A nanobody against ferrous iron transport protein A

The surface that concerns us belongs to ferrous iron transport protein A from Bacillota. The nanobody covered a patch in three parts: a loop bearing prolines and a leucine, a strand with backbone available for hydrogen bonding, and a helical flank where hydrophobic and charged side chains mingled. All structures and effects on binding here were computed, not measured, and may be mistaken.

The target sequence, possibly one domain of the protein, was: MTDLFSLTRLEPGYSARISGLNACGEMRRRLQDIGFIPGTAVTCLQRSPLGDPTAYRIRGTVIALRREDAKNILLAKEASHEK

The starting nanobody was: ELQLVESGGGLVQAGGSLTVSCAASGRGFSKYSLGWSRQAPGKERELVAGIFDDGSLKYADSVKGRFTISRDNAKNTLYLQMNSLKPEDTAMYYCAAVLSETSGGLAIKFTTYWGQGTQVTVSG

Backbone model:
């Protein structure tokens, strides 16, 4: 029950590594192409003023994701603080 | 590009009610996610309520049950109905509009527009 966190739990200023994806089909492929693959580091940069979408840095690129997409990106249990 | 103008702020007694409005001019109002943020003296701006482009709603815990956000796409207007007002609700209230750019079904970028704010002061 308390094994994996989704990307939605990563707060601004924090980093974590990707553990996997719950997405399938074209969405899974697109997320993988962007860099959401196991072992890749991701940093949460900022949230929209409305709390959604949220901007992340992955492989040197900044991308925004809505909560509905970010919830399908899984993080390794160990997260690290990055500034 | 969207321009936002708030109105309806003023002085109200604790326990009272007030409605603030945000009139938008520009194209594509219905495509925006909209919200209200507030900033009290000496504090950072905080989200009060949001209504997203998919119709879903969000409220800060401090205002749940007391505040209601709504939008009228025909009038290009966002509203915030504030009931059971408390002195800690005193703040400058800002309207925000967020347009998300999508590619391949993903939101990949967002752009934010802000109004200039309307002051709400709750005495008592």
């Amino acid at each position: 029950m308390t094994d994996l966190f989704s990307l939605t739990r990563l707060e601004p200023g924090y980093s974590a590594r990707i553990s996997g994806l719950n997405a399938c089909g074209e969405m899974r492929r697109r997320l993988q192409d962007i860099g959401f693959i196991p072992g890749t580091a991701v940093t949460c940069l900022q949230r929209s003023p409305l709390g959604d979408p949220t901007a992340y840095r992955i492989r040197g690129t900044v991308i925004a994701l809505r909560r509905e997409d970010a919830k399908n990106i899984l993080l390794a249990k160990e997260a690290s603080h990055e500034k | 590009e969207l321009q936002l103008v708030e109105s309806g702020g003023g002085l109200v007694q604790a326990g009272g009610s007030l409605t603030v409005s945000c009139a938008a001019s520009g194209r594509g109002f219905s495509k925006y996610s909209l919200g209200w943020s507030r900033q009290a003296p000496g504090k950072e701006r905080e989200l009060v309520a949001g209504i997203f482009d998919d119709g879903s709603l969000k409220y800060a815990d401090s205002v749940k049950g007391r505040f209601t956000i709504s939008r009228d796409n025909a009038k290009n207007t966002l509203y915030l109905q504030m009931n059971s007002l408390k002195p800690e609700d005193t703040a400058m209230y800002y309207c925000a509009a967020v347009l998300s750019e999508t590619s391949g079904g993903l939101a990949i970028k967002f752009t934010t527009y802000w109004g200039q704010g309307t002051q709400v002061t709750v005495s008592g």

Numbering runs sequentially along each chain and follows no antibody scheme. At the start, the binder's L47, F52, V98, T112 and W114 gathered around P49 and L50 in the target's loop. CDR3 paired with the target's strand at A64 and reached the helices, while CDR2 formed a salt bridge with target R66. Each trial mutated the best design so far, the template, and was compared with it.

Trial 1 combined D53Q in CDR2 with G104W in CDR3. The aspartate supplied that salt bridge to target R66, and the glycine grazed target M27 and R30. The pair ranked lower than the template. No reliable pose emerged, so the lost charge and the added bulk both remained possible causes.

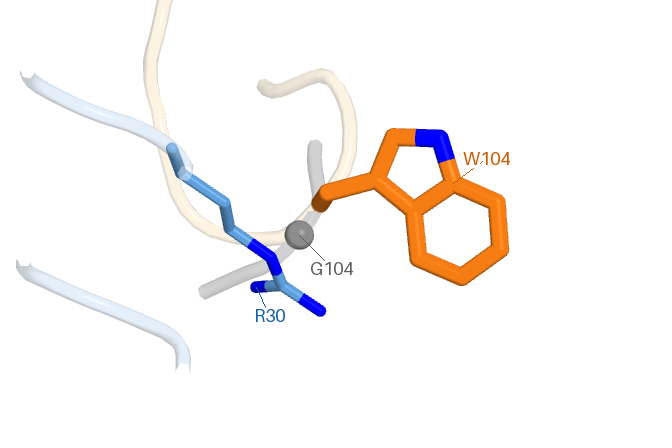
G104W is shown near target R30, with the old side chain gray, the new one orange and the target's residues blue. In every panel, a dashed line is a polar contact in that particular model; the discussion ignores those that don't recur across predictions.

In trial 2, A107K replaced a CDR3 alanine that rested against target R66. This mutation was expected to reduce affinity. The variant could not be placed with confidence, but a lysine beside an arginine would plausibly suffer charge repulsion.

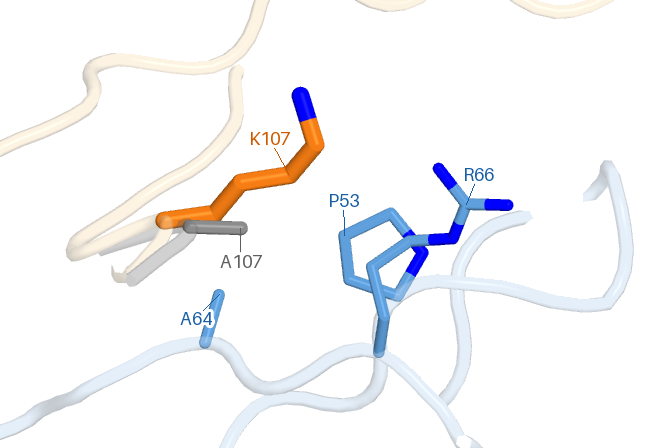
A107K appears with target P53, A64 and R66.

Trial 3 paired G35M in CDR1 with S103D in CDR3. The glycine brushed target L50, and the serine had a backbone hydrogen bond to target R30. The design ranked worse, and its binding geometry was uncertain. An aspartate might seem a natural partner for arginine, but crowding by the methionine could have masked any benefit.

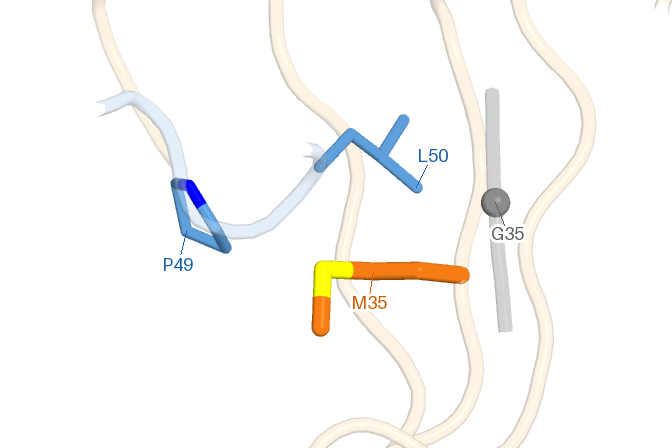
G35M is drawn beside target P49 and L50.

Trial 4 made two CDR3 mutations, I108V and T112L. The isoleucine lay against target I63 and shared a backbone hydrogen bond with target A64, while the threonine touched target P49. Together they ranked lower. Without a dependable pose, contacts could not tell us whether shortening one side chain or enlarging the other was responsible.

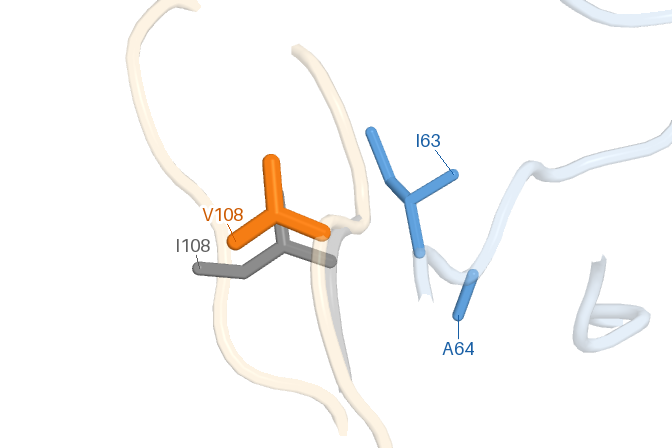
I108V is shown with target I63 and A64.

Trial 5 tested A107V, again at the alanine next to target R66. Valine was expected to enhance affinity, and this design became the template. The new side chain kept that contact and also reached target P53 and A64. A compact, uncharged branch probably filled space between loop and strand without the length or charge of lysine.

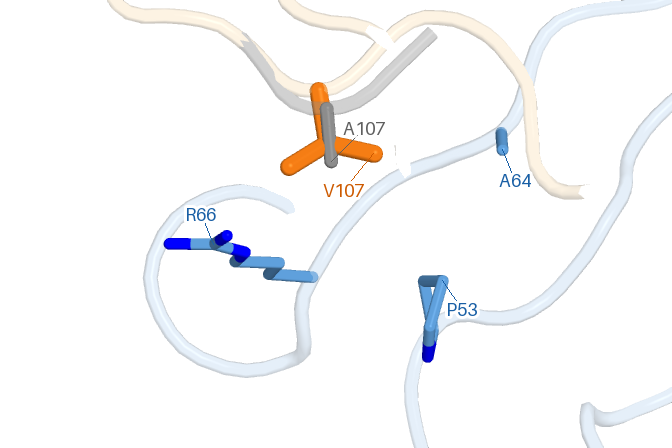
A107V appears among target P53, A64 and R66.

Trial 6 took I108V alone, at the residue touching target I63 and bonded to target A64. The ranking was essentially unchanged, so the template kept isoleucine. Valine preserved both interactions, suggesting that the extra methyl group mattered little. That cast suspicion on T112L in trial 4, although the template had since changed.

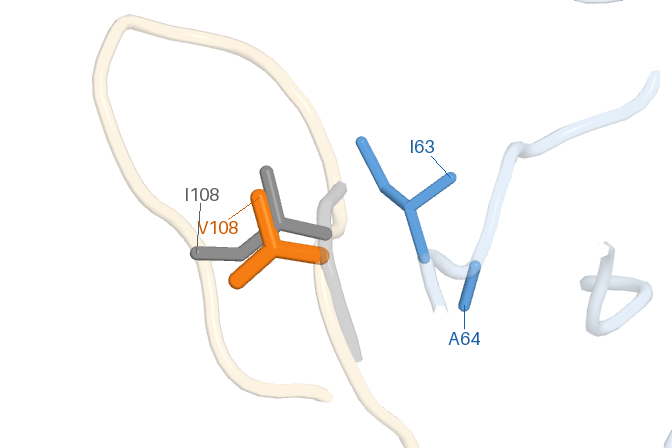
I108V is drawn next to target I63 and A64.

In trial 7, V98F changed a CDR3 valine that sat against target P49 and L50. It ranked far worse. No trustworthy pose was found, and the likely explanation was that an aromatic ring needed more room than the target's loop allowed.

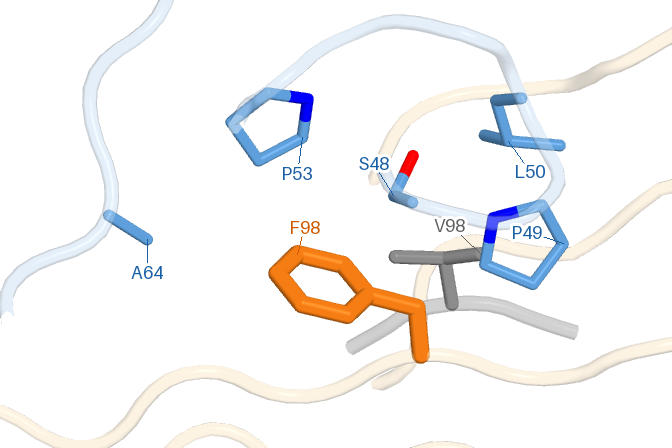
V98F is shown with target S48, P49, L50, P53 and A64.

Trial 8 introduced G50Y in CDR2, where the binder's glycine only just reached target L50. Tyrosine was expected to reduce affinity sharply, and the complex had no well-defined arrangement. Glycine's lack of a side chain may have been what left room for the target's leucine.

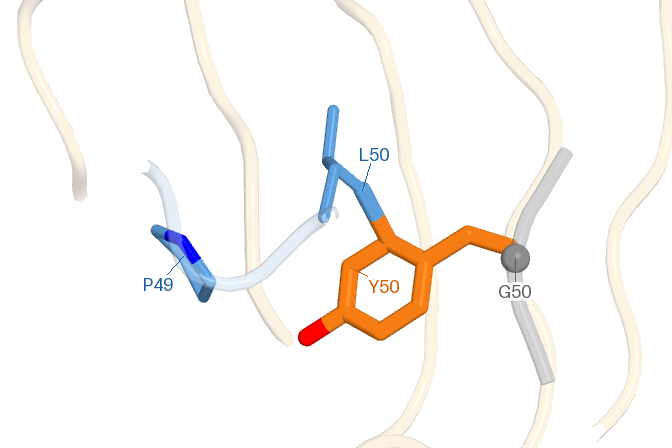
Binder G50Y appears beside target P49 and L50.

Trial 9 brought S103W and F110Y together in CDR3. In this template the serine merely skimmed target R30, while the phenylalanine contacted target R47, S48, P53, T54, A55 and A64. The combination ranked higher, and both mutations were carried forward. Tryptophan lay against target R30 and I34, and the neighbouring binder G104 gained a backbone hydrogen bond to that arginine. Tyrosine touched target S48, P53 and A64 and hydrogen-bonded to the backbone of that serine. Broader coverage of the helix, the new polar contacts, or both could have helped.

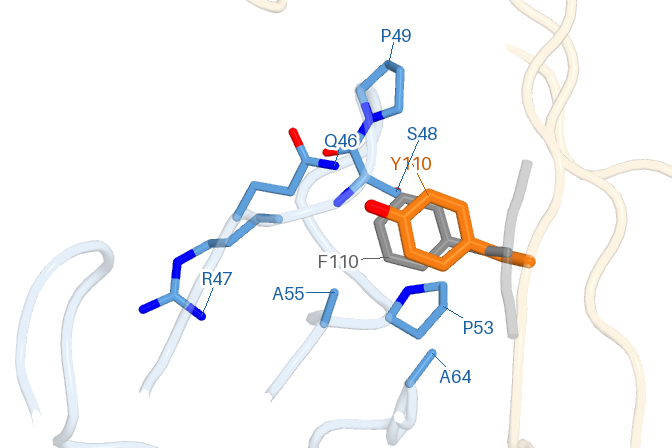
F110Y is shown among target residues including S48, P53 and A64.

Trial 10 applied V107A and Y110F, restoring two starting residues while retaining binder W103. The valine had touched target P53 and R66, and the tyrosine had contacted target S48, P53 and A64. This variant ranked worse. Alanine reached only target R66, and phenylalanine lost the hydrogen bond to target S48, despite picking up target T54 and A55. Valine and tyrosine thus seemed useful as a pair, though their shares were not separated.

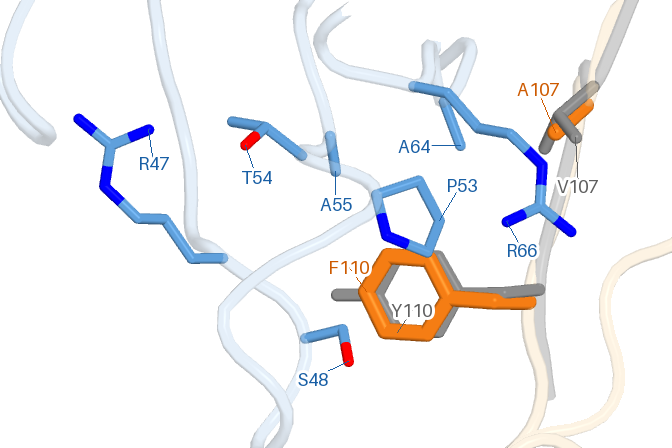
Y110F and V107A appear with target residues including S48, P53, A64 and R66.

Trial 11 tried E101V, at a CDR3 glutamate with no lasting contact with the target. Predicted affinity stayed about the same, and the template was retained. Valine found no steady partner either, as one might expect for a position outside the interface.

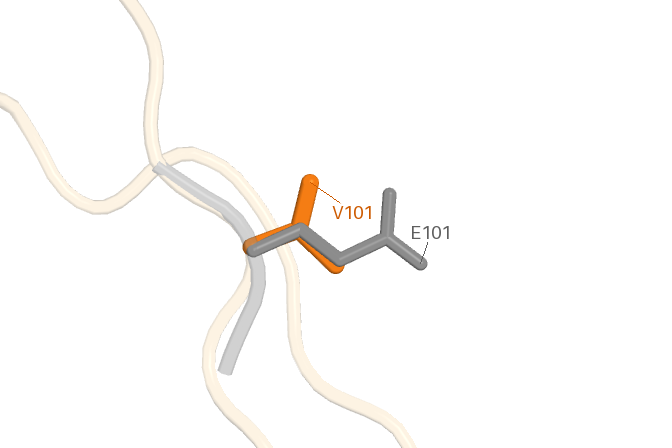
E101V is shown with no target residue close enough to be drawn.

In trial 12, G35K altered the CDR1 glycine that lightly touched target L50. The design ranked far lower and yielded no credible pose. Lysine would bring both bulk and charge toward a hydrophobic leucine. Since the earlier methionine variant had also fallen, albeit with a second mutation, lack of space was the simplest shared explanation.

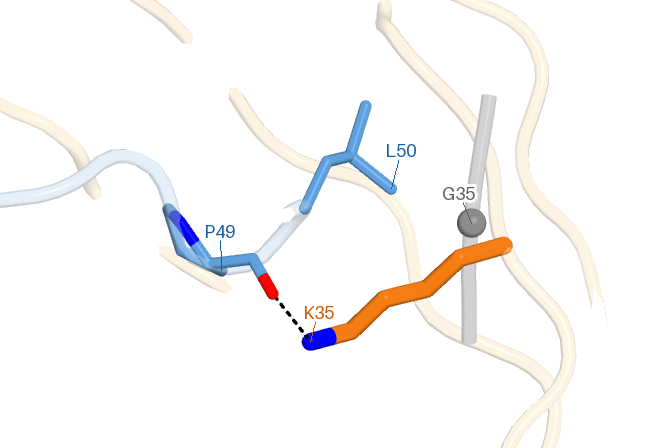
G35K is drawn near target P49 and L50.

Trial 13 made L106N, at a CDR3 leucine nestled among target M27, L31, L65 and D69. The mutation was expected to reduce affinity greatly. Its contacts could not be established, but a polar amide would probably be a poor substitute for leucine in such a largely hydrophobic patch, since burying it means giving up hydrogen bonds to water.

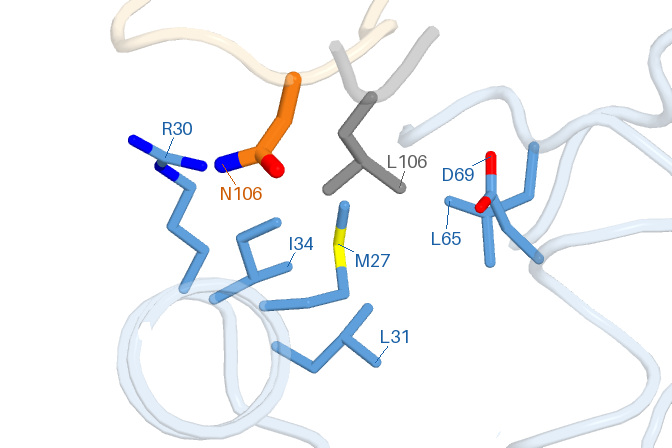
L106N, laid onto the earlier design's pose, is shown with target M27, R30, L31, I34, L65 and D69.

Trial 14 tested S100T, where a CDR3 serine made glancing contact with target P53. Threonine ranked better and entered the template. It now rested against the proline, presumably because the added methyl group closed a small gap to the nonpolar ring.

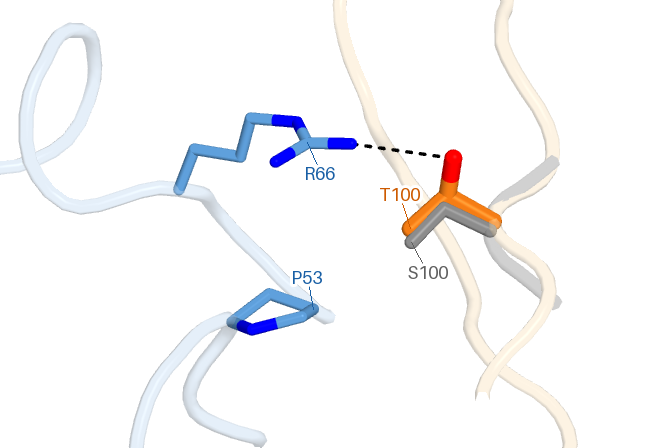
S100T appears beside target P53 and R66.

Trial 15 changed adjacent CDR2 residues with F52Y and D53M. The phenylalanine leaned on target L50, and the aspartate formed the salt bridge with target R66. The result ranked lower. Tyrosine kept its contact and added a hydrogen bond to the backbone of target L50, while binder G105 gained a backbone hydrogen bond to target R66. However, methionine made no steady contact, and binder V98 lost touch with target S48. Losing the salt bridge may have outweighed the new bonds.

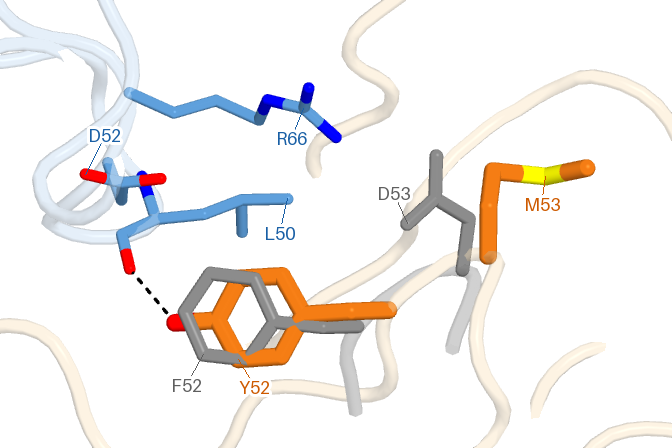
Binder F52Y and D53M are shown with target L50, D52 and R66.

Trial 16 combined L34M in CDR1 with Y110A. The leucine scarcely met target L50, whereas the tyrosine lay against target S48, P53 and A64 and bonded to the serine's backbone. These mutations were expected to reduce affinity. Methionine remained as marginal as leucine, alanine retained only target P53, and binder V98 lost its contact with target S48. Removing the aromatic side chain was the likelier cause, though it was not tested alone.

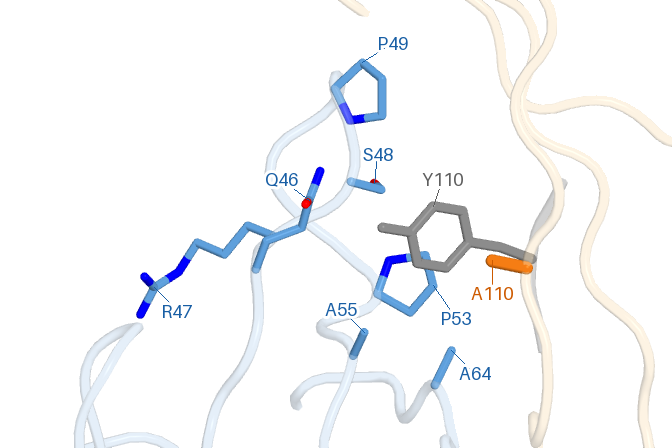
Y110A is drawn among target residues including S48, P53 and A64.

In trial 17, E101R and I108R put two arginines into CDR3. The glutamate had no steady partner, and the isoleucine's steady contact in this template was its backbone hydrogen bond with target A64. The variant ranked worse. Binder R101 remained unengaged and R108 kept the backbone bond, but binder W103 lost target I34 and binder L106 lost target L65. A long, charged side chain at 108 may have disturbed how CDR3 sat on the hydrophobic surface.

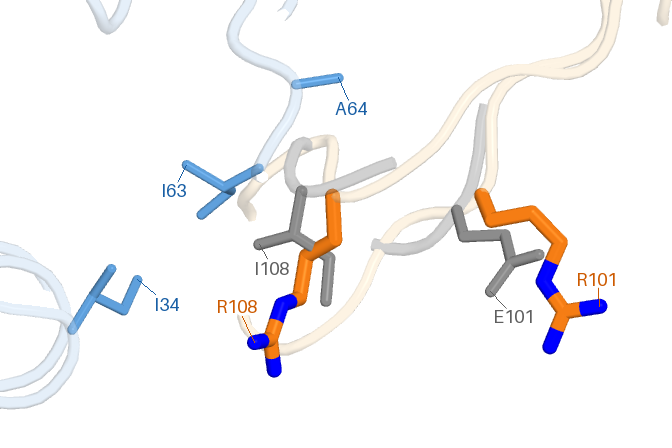
I108R and E101R appear with target I34, I63 and A64.

Trial 18 introduced K109F, at a CDR3 lysine that grazed target A64. Phenylalanine ranked lower and was not kept. It touched that alanine just as lightly, so the contacts did not explain the result.

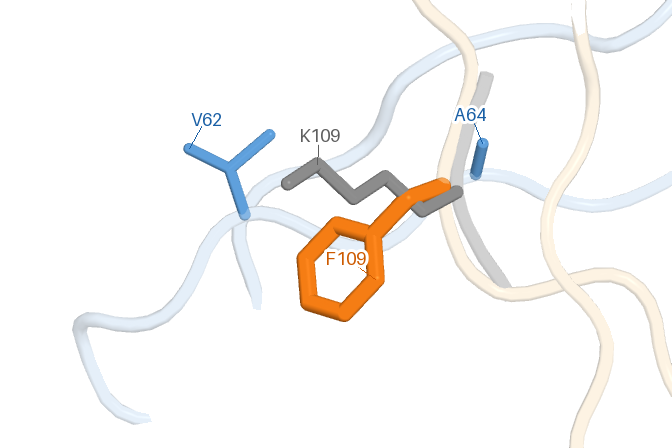
K109F is shown beside target V62 and A64.

The best design overall was the one from trial 14, carrying S100T, S103W, A107V and F110Y, all in CDR3. It ranked far better than the starting nanobody, and its interface was predicted with moderate confidence.

Its sequence was: ELQLVESGGGLVQAGGSLTVSCAASGRGFSKYSLGWSRQAPGKERELVAGIFDDGSLKYADSVKGRFTISRDNAKNTLYLQMNSLKPEDTAMYYCAAVLTETWGGLVIKYTTYWGQGTQVTVSG

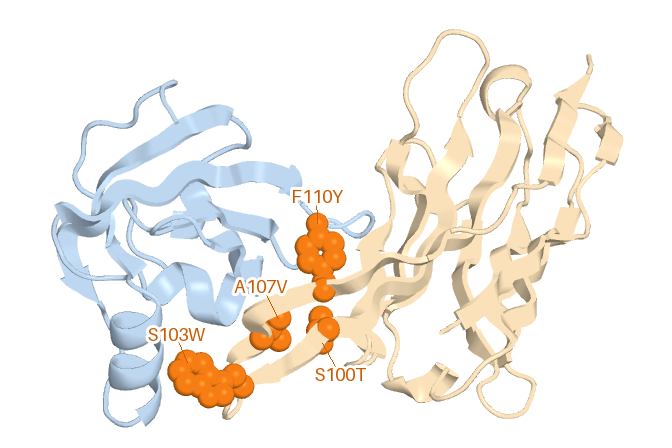
The whole final complex is shown with the target pale blue, the binder pale orange and the side chains that differ from the start as orange spheres.

So what did this target want from a binder? Around the target's P49 and L50, the predictions favored keeping the cradle of binder L47, F52, V98, T112 and W114, with glycines at 35 and 50 apparently leaving room, although L47 and W114 were never varied. Beside target P53 they favored small branched side chains, threonine at binder position 100 and valine at 107, each supported by a single mutation. Toward the helices they favored a hydrophobic leucine at 106. Tryptophan at 103, on the helix, and tyrosine at 110, between loop and strand, were favored together. Binder position 108 held the backbone of target A64 about equally well with isoleucine or valine, and an aspartate at binder position 53 seemed worth keeping opposite target R66, though it was only changed in pairs.

The predictions weighed most heavily against large side chains at binder positions 35, 50 and 98, and against a polar one at 106. They also disfavored lysine at 107, phenylalanine at 109, and combinations that put arginine at 108 or removed the ring at 110. Overall, they favored a binder that left space for the target's loop and fitted CDR3 closely to the surface beside it.